Biochemist: A loop tryptophan marks this site on the target, a MarR-family DNA-binding transcriptional regulator from Micrococcales.

The target reads: MAANRPIGFWLRLVDGLINEQFDATVEEHGVTRRQWQIMNVLAEAPATAAELNESLKPFFTQTAEESSAEHLDELLESNWITDDDGKYSLTELGRKSLTLLGDVVDRNRKQVTEGVSDREYEATLDVLQRMARNLGWEG

The starting minibinder, 85 residues long, reads: GFRRLLEELRRRLVRFPREPNIFLREMERLFRALLRLHVVIEIVFLERERQGGGNVDPADAREFRRLVRRFNRDFDAFARRFAAQ

Here is the predicted structure of the unmutated complex.
Amino acid sequence: MAANRPIGFWLRLVDGLINEQFDATVEEHGVTRRQWQIMNVLAEAPATAAELNESLKPFFTQTAEESSAEHLDELLESNWITDDDGKYSLTELGRKSLTLLGDVVDRNRKQVTEGVSDREYEATLDVLQRMARNLGWEG
Amino acid sequence: GFRRLLEELRRRLVRFPREPNIFLREMERLFRALLRLHVVIEIVFLERERQGGGNVDPADAREFRRLVRRFNRDFDAFARRFAAQ
């Protein structure tokens, strides 16, 4: 019976498993999901805590500001970021760490499509986009 | 792996701490710091390989030792805080 379950079940399951794999991958390297997000924002440009909070707002919870402070403290302690009068930047070590983490994440993400051809993957994306348009997506 | 190590450390330091949620939070923070030190080790080795091998750059070694000393101070403070409860 796996073949009898509706598409919504499979979409939720695959998306959930992808997110779980990502979180586990970065956490195995001492990096929280919030710290990963912070580092990626800082890779584009230095930012204040307020600017980081605004950039990360879609992921915001009631305690997000307090959580961000703790995450920043940990990155400072490891010398992955610096604080220049409230403006945070990646150090050289932080940039190299982010690159290394990105390579690990990419390697693990390829595992998701093991045994799935490029043709099958592209067809799946096309089918999902057509379904989204049938349901009112304007993209 | 590291989860088993975290559980073993918890059992050895404090069997039943007065502030269990704070204890677990601080223990997890320390182990994240330890895992980030491992990332730094990997970077140092990658830099050495890119430069054709040889001894570790003294500046990189000094930076790594500084981060280890900071971790050790934080661990000692943690142990004293929760061993006294």
């Amino acid at each position: 019976m796996a073949a009898n379950r509706p598409i919504g079940f499979w979409l939720r399951l695959v998306d959930g498993l992808i997110n779980e794999q990502f979180d586990a991958t970065v956490e195995e390297h001492g990096v929280t999901r919030r710290q990963w997000q912070i580092m990626n924002v800082l890779a584009e440009a230095p930012a204040t805590a307020a600017e980081l909070n605004e950039s990360l707002k879609p992921f915001f919870t009631q305690t997000a500001e307090e959580s961000s402070a703790e995450h920043l403290d940990e990155l400072l302690e490891s010398n992955w970021i610096t604080d220049d009068d409230g403006k945070y930047s990646l150090t050289e070590l932080g940039r190299k760490s982010l690159t290394l983490l990105g390579d690990v994440v990419d390697r693990n993400r390829k595992q998701v499509t093991e045994g799935v051809s490029d043709r099958e993957y592209e067809a799946t994306l096309d089918v999902l986009q057509r379904m989204a348009r049938n349901l009112g997506w304007e993209g | 792996g590291f989860r088993r190590l975290l559980e073993e450390l918890r059992r050895r330091l404090v069997r039943f701490p007065r502030e269990p949620n704070i204890f677990l939070r601080e223990m997890e923070r320390l182990f994240r710091a330890l895992l980030r030190l491992h990332v730094v080790i990997e970077i140092v080795f990658l830099e050495r390989e890119r430069q054709g091998g040889g001894n570790v750059d003294p500046a990189d070694a000094r930076e790594f030792r500084r981060l280890v000393r900071r971790f050790n101070r934080d661990f000692d403070a943690f142990a004293r805080r929760f061993a006294a409860q």

Structural biologist: That tryptophan is W80, and the binder's second helix lies across it, with the third alongside. Every structure and binding verdict here comes from computation, not experiment. Mutated residues are always the binder's, and their partners the target's. Each trial builds on the best design so far, the incumbent.

Biochemist: What do V39N and R66K do?

Structural biologist: V39 nestles against H29, W80 and S97, while R66 grazes N79. The pair is predicted to diminish binding. N39 keeps only W80 and K66 has no steady partner; a polar amide probably suits this aromatic patch poorly.

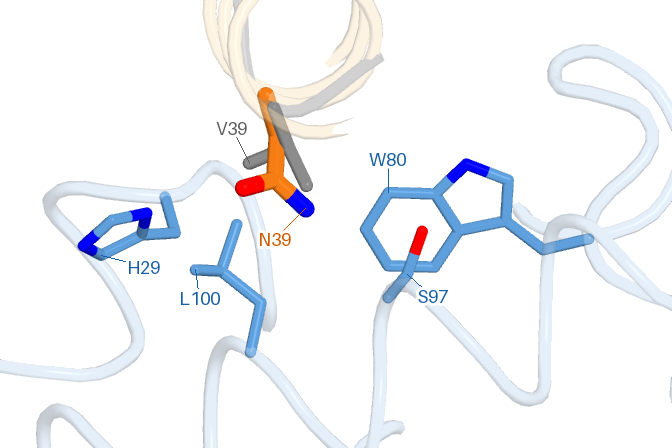
V39N near target H29, W80 and S97, with the old side chain gray, the new one orange and target residues blue. These views use one predicted model apiece and draw its polar contacts as dashes; the discussion ignores those that don't recur across predictions.

Biochemist: And R3W, R32K and R70Q?

Structural biologist: R3 brushes E27; R32 touches G30 and T32 and salt-bridges E74; R70 hydrogen-bonds to E77's backbone. The trial is predicted to be harmless but no gain, so the incumbent stays. W3 and Q70 make no lasting contact, but K32 retains G30 and the salt bridge, suggesting either positive side chain serves there.

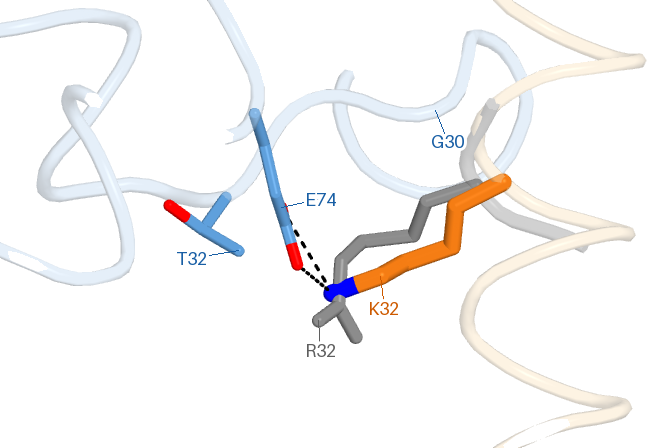
R32K beside target G30, T32 and E74.

Biochemist: What about R29F, R36K and R66Y?

Structural biologist: R29 salt-bridges E77 and leans on E74; R66 skims N79. R36 rests against W80, salt-bridges E74 and hydrogen-bonds to S78 and G30's backbone. This variant is predicted to bind far worse. F29 still touches both glutamates but lacks charge, and Y66 is unengaged. K36 finds Q35 yet loses E74 and S78, perhaps because lysine cannot match arginine's spread of hydrogen-bond donors.

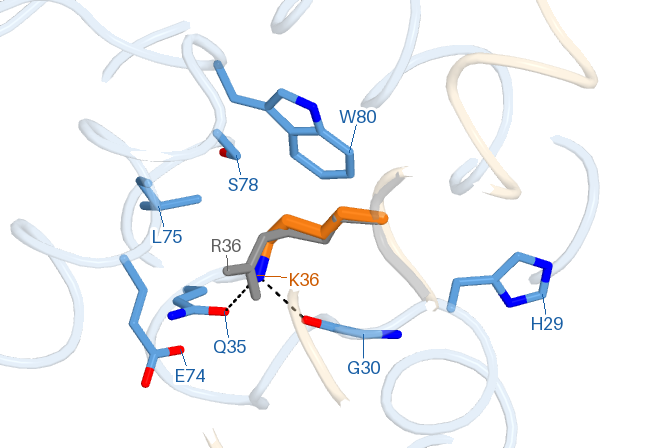
R36K among target G30, Q35, E74, S78 and W80.

Biochemist: How do L35V and E42D fare?

Structural biologist: L35 lies against H29 and G30, and E42 just reaches L100. They come out behind in the prediction. V35 keeps both partners and D42 loses a marginal one, so the contacts explain little.

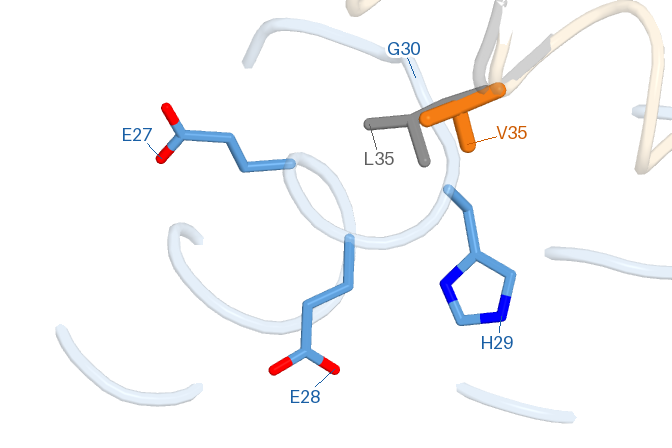
L35V beside target H29 and G30.

Biochemist: R25L, L35I and R36T?

Structural biologist: R25 salt-bridges E70, L35 covers H29 and G30, and R36 links G30, E74, S78 and W80. The result is expected to be a much weaker binder. It cannot be placed reliably on the target; removing arginines from an acidic face is a plausible cause.

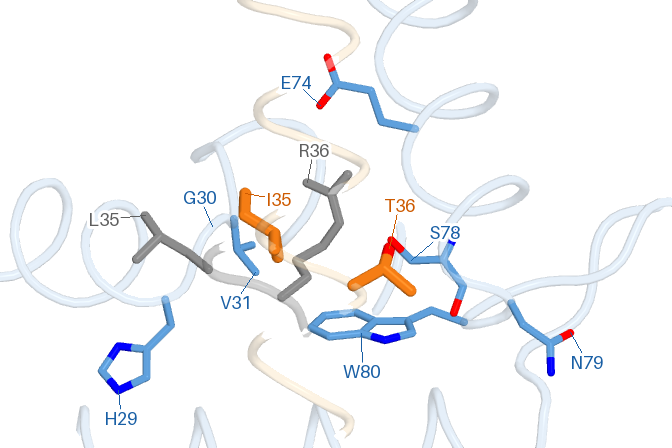
R36T and L35I laid onto the earlier design's pose, near target H29, G30, E74 and W80.

Biochemist: What happens with R36M, V39T and I43V?

Structural biologist: R36 holds that network, V39 adjoins W80, and I43 meets K96 and S97. Together they are predicted to be very harmful. No trustworthy arrangement emerges. Methionine cannot reproduce arginine's polar bonds, though the blame may be shared.

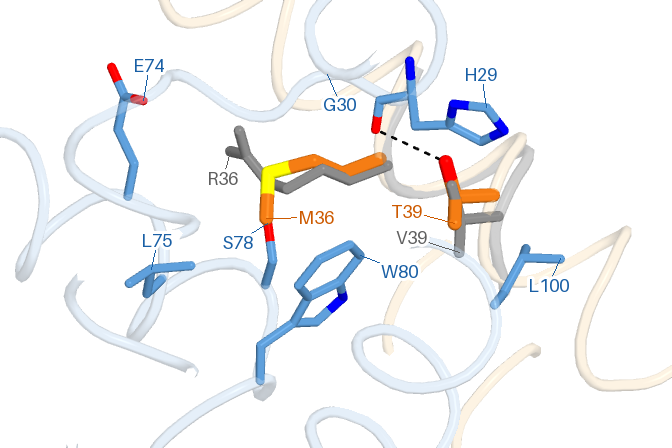
R36M and V39T near target H29, G30, E74 and W80.

Biochemist: And V39D with I43M?

Structural biologist: V39 touches H29, W80 and S97; I43 touches K96 and S97. The pair falls far behind in the prediction. D39 hydrogen-bonds to H29 but leaves W80 and S97, while M43 settles against L93, K96 and L100. Partly burying a carboxylate is probably costly.

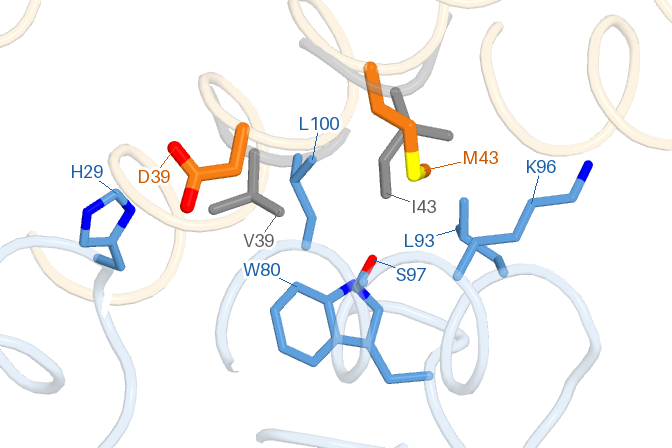
I43M and V39D among target H29, W80, L93, K96 and L100.

Biochemist: What about A33R and R66K?

Structural biologist: A33 has no steady partner, and R66 only grazes N79. These mutations are predicted to boost binding, and both enter the incumbent. R33 reaches E77 while K66 is unengaged, so added positive charge by that glutamate is the likelier cause. The binder's D74 also stops sitting close to the like-charged E77.

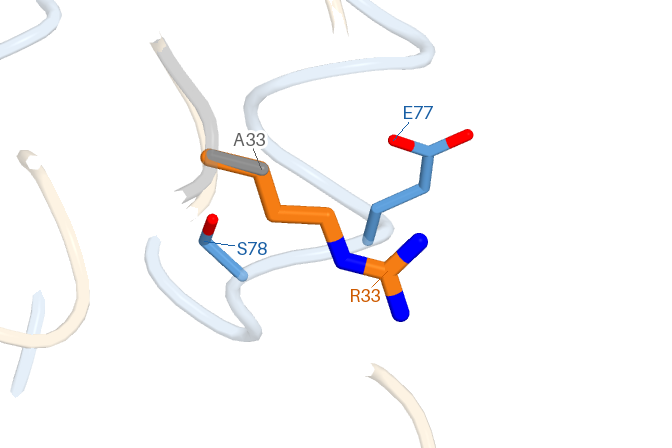
A33R beside target E77 and S78.

Biochemist: R29Y, L67M and R70Y?

Structural biologist: R29 pairs with E77, L67 rests against S78, and R70 bonds to E77's backbone. The variant is predicted to bind much worse. Y29 keeps only E74, M67 shifts to L93, and Y70 disengages. Since R70 was dispensable earlier, the lost salt bridge or the change at 67 seems more responsible.

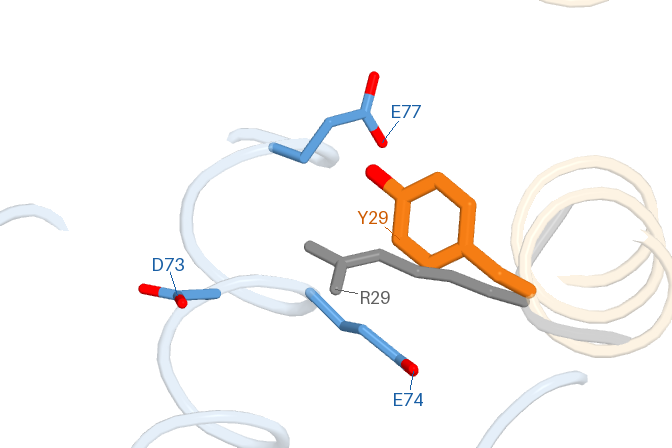
R29Y near target D73, E74 and E77.

Biochemist: How about V40P, E47I and R70K?

Structural biologist: V40 contacts L93, E47 salt-bridges K96, and R70 bonds to E77's backbone. The trial is predicted to diminish binding sharply. The binder's placement becomes uncertain. Proline may distort the main contact helix, and isoleucine cannot pair with a charge.

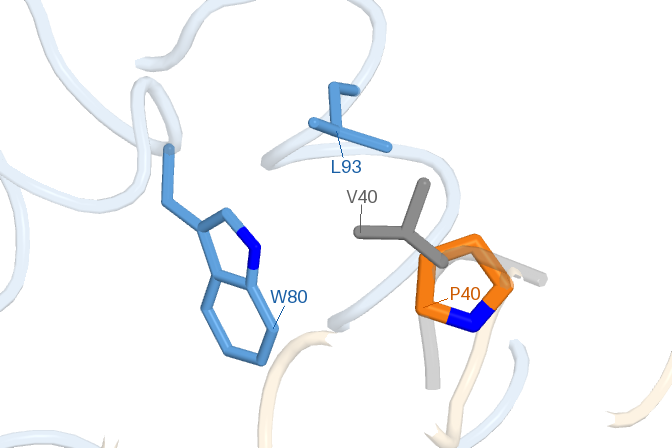
V40P near target W80 and L93.

Biochemist: And L35K with H38F?

Structural biologist: L35 sits against H29 and G30, whereas H38 has no regular partner. This is expected to be a weaker binder. K35 keeps the same neighbours and F38 gains none, leaving the drop unexplained.

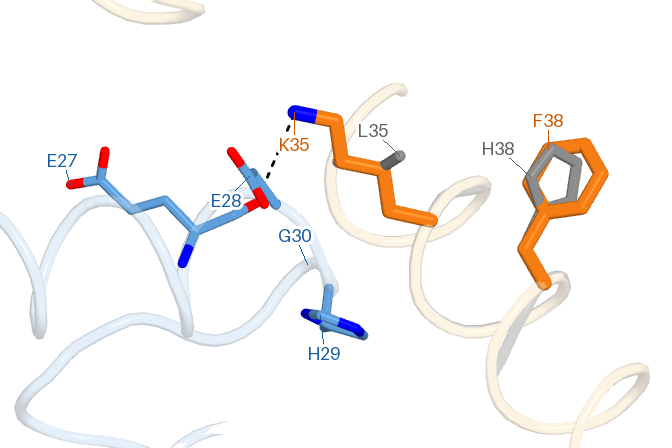
L35K and H38F near target E28, H29 and G30.

Biochemist: What do L35R, E63H and L67T do?

Structural biologist: L35 meets H29 and G30; on the third helix, E63 hydrogen-bonds to N79 and L67 touches S78. The set comes out far behind in the prediction. R35 adds E28 and a bond to E27's backbone, but H63 and T67 detach, and R33 and R70 lose contacts with E77. Loosening the third helix probably outweighs the gains.

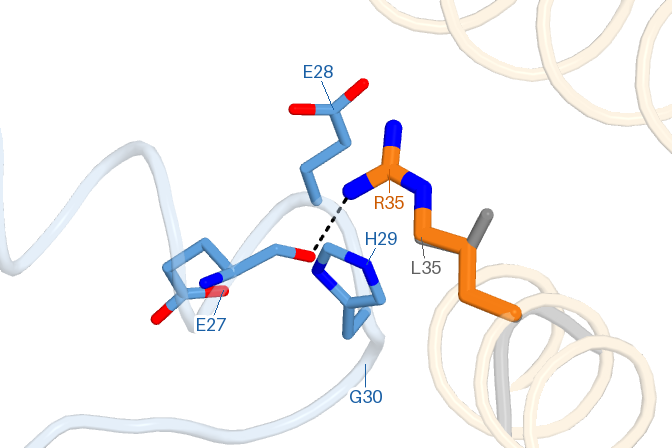
L35R beside target E27, E28, H29 and G30.

Biochemist: L9P, L35K and I43V?

Structural biologist: L9, in the first helix, makes no steady target contact. L35 touches H29 and G30, and I43 now meets K96, S97 and L100. The combination is predicted to bind better and becomes the incumbent. All three positions have unchanged contacts, so the reason is unclear. L35K and I43V each appeared in a losing trial, and no mutation can take sole credit.

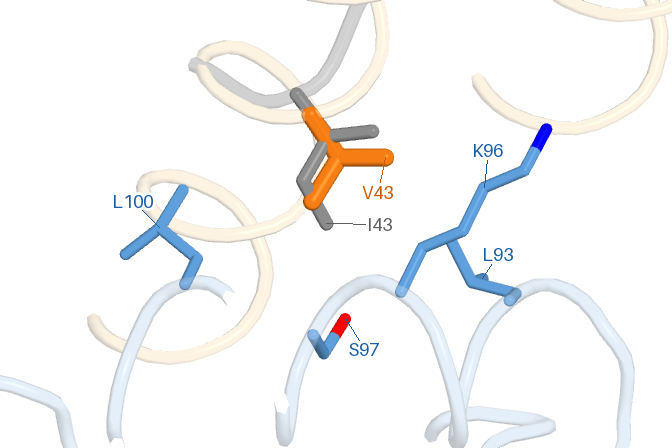
I43V beside target K96, S97 and L100.

Biochemist: What about R36H, V39M and L46K?

Structural biologist: R36 ties together G30, E74, S78 and W80; V39 contacts H29, W80 and S97; L46 touches L100. They are predicted to be harmful. M39 adds L100, and K46 trades L100 for a salt bridge to D103. H36 keeps its other partners but loses E74, which may be the larger cost.

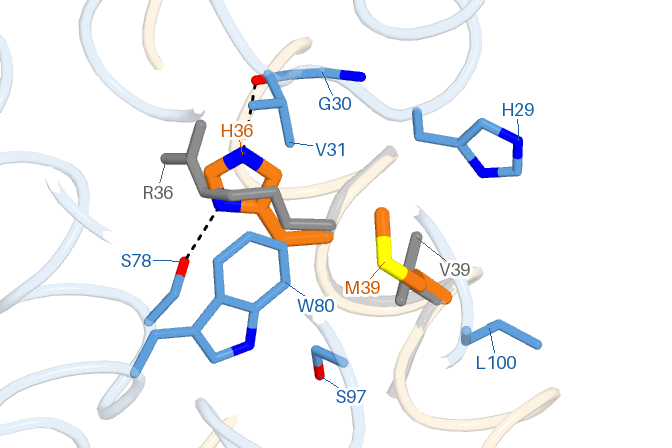
R36H and V39M among target H29, G30, S78, W80 and L100.

Biochemist: And V39W with L67V?

Structural biologist: V39 sits by H29, W80 and S97, and L67 by S78. This is expected to be a far weaker binder. W39 extends to L100, L101 and V104, yet the binder's V43 loses K96 and S97, and V67 gives up S78. The bulky ring may wedge its neighbours away.

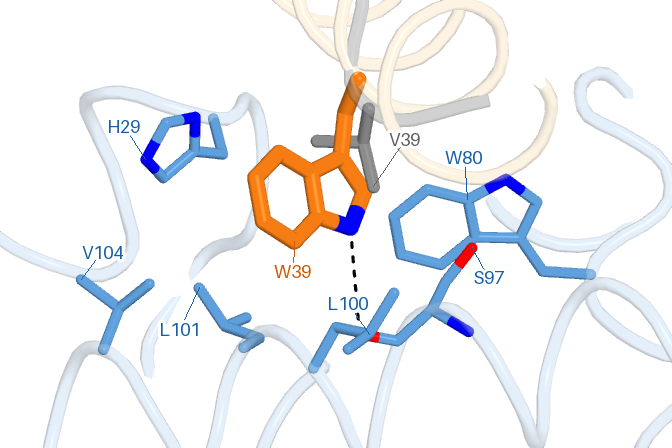
W39 of the V39W mutation among target H29, W80, S97, L100 and V104.

Biochemist: How do R33A, V43I and L46E fare?

Structural biologist: R33 salt-bridges E77, V43 touches K96, S97 and L100, and L46 also meets L100. They come out behind in the prediction. A33 disengages, I43 misses L100, and E46 scarcely reaches it. That fits a role for both the charge pair and the nonpolar contact, without separating them.

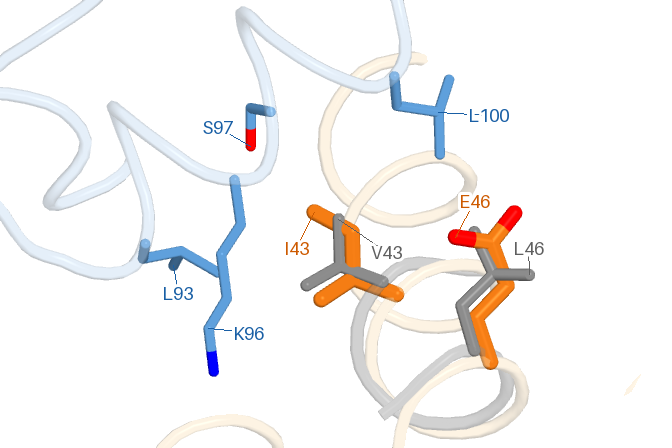
V43I and L46E near target K96, S97 and L100.

Biochemist: Which design stands best overall?

Structural biologist: The one carrying L9P, A33R, L35K, I43V and R66K. It is predicted to bind far better than the start, with a confidently modelled interface.

Its sequence is: GFRRLLEEPRRRLVRFPREPNIFLREMERLFRRLKRLHVVIEVVFLERERQGGGNVDPADAREFRKLVRRFNRDFDAFARRFAAQ

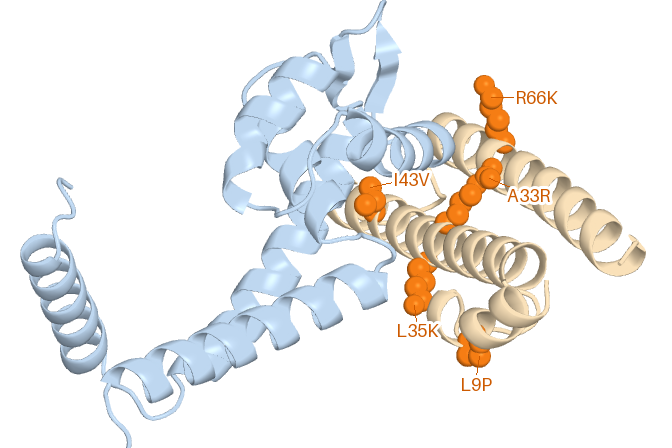
The final complex, with the target pale blue, the binder pale orange and side chains that differ from the start as orange spheres.

Biochemist: So what does this target want?

Structural biologist: The predictions favor positive side chains facing the target's E74 and E77: arginine at binder positions 29, 33 and especially 36, and arginine or lysine at 32. They favor compact valines at 39, 40 and 43 along the target's W80, L93, S97 and L100, with leucine at 46. At the edges, the binder's E47 pairs with K96, E63 with N79 and L67 with S78, while leucine or lysine at 35 covers H29 and G30.

Although these mutations came in groups, the predictions argue against replacing R29 or R36, putting polar or bulky residues at 39, placing proline in the contact helix, or stripping the third helix's contacts at 63 and 67.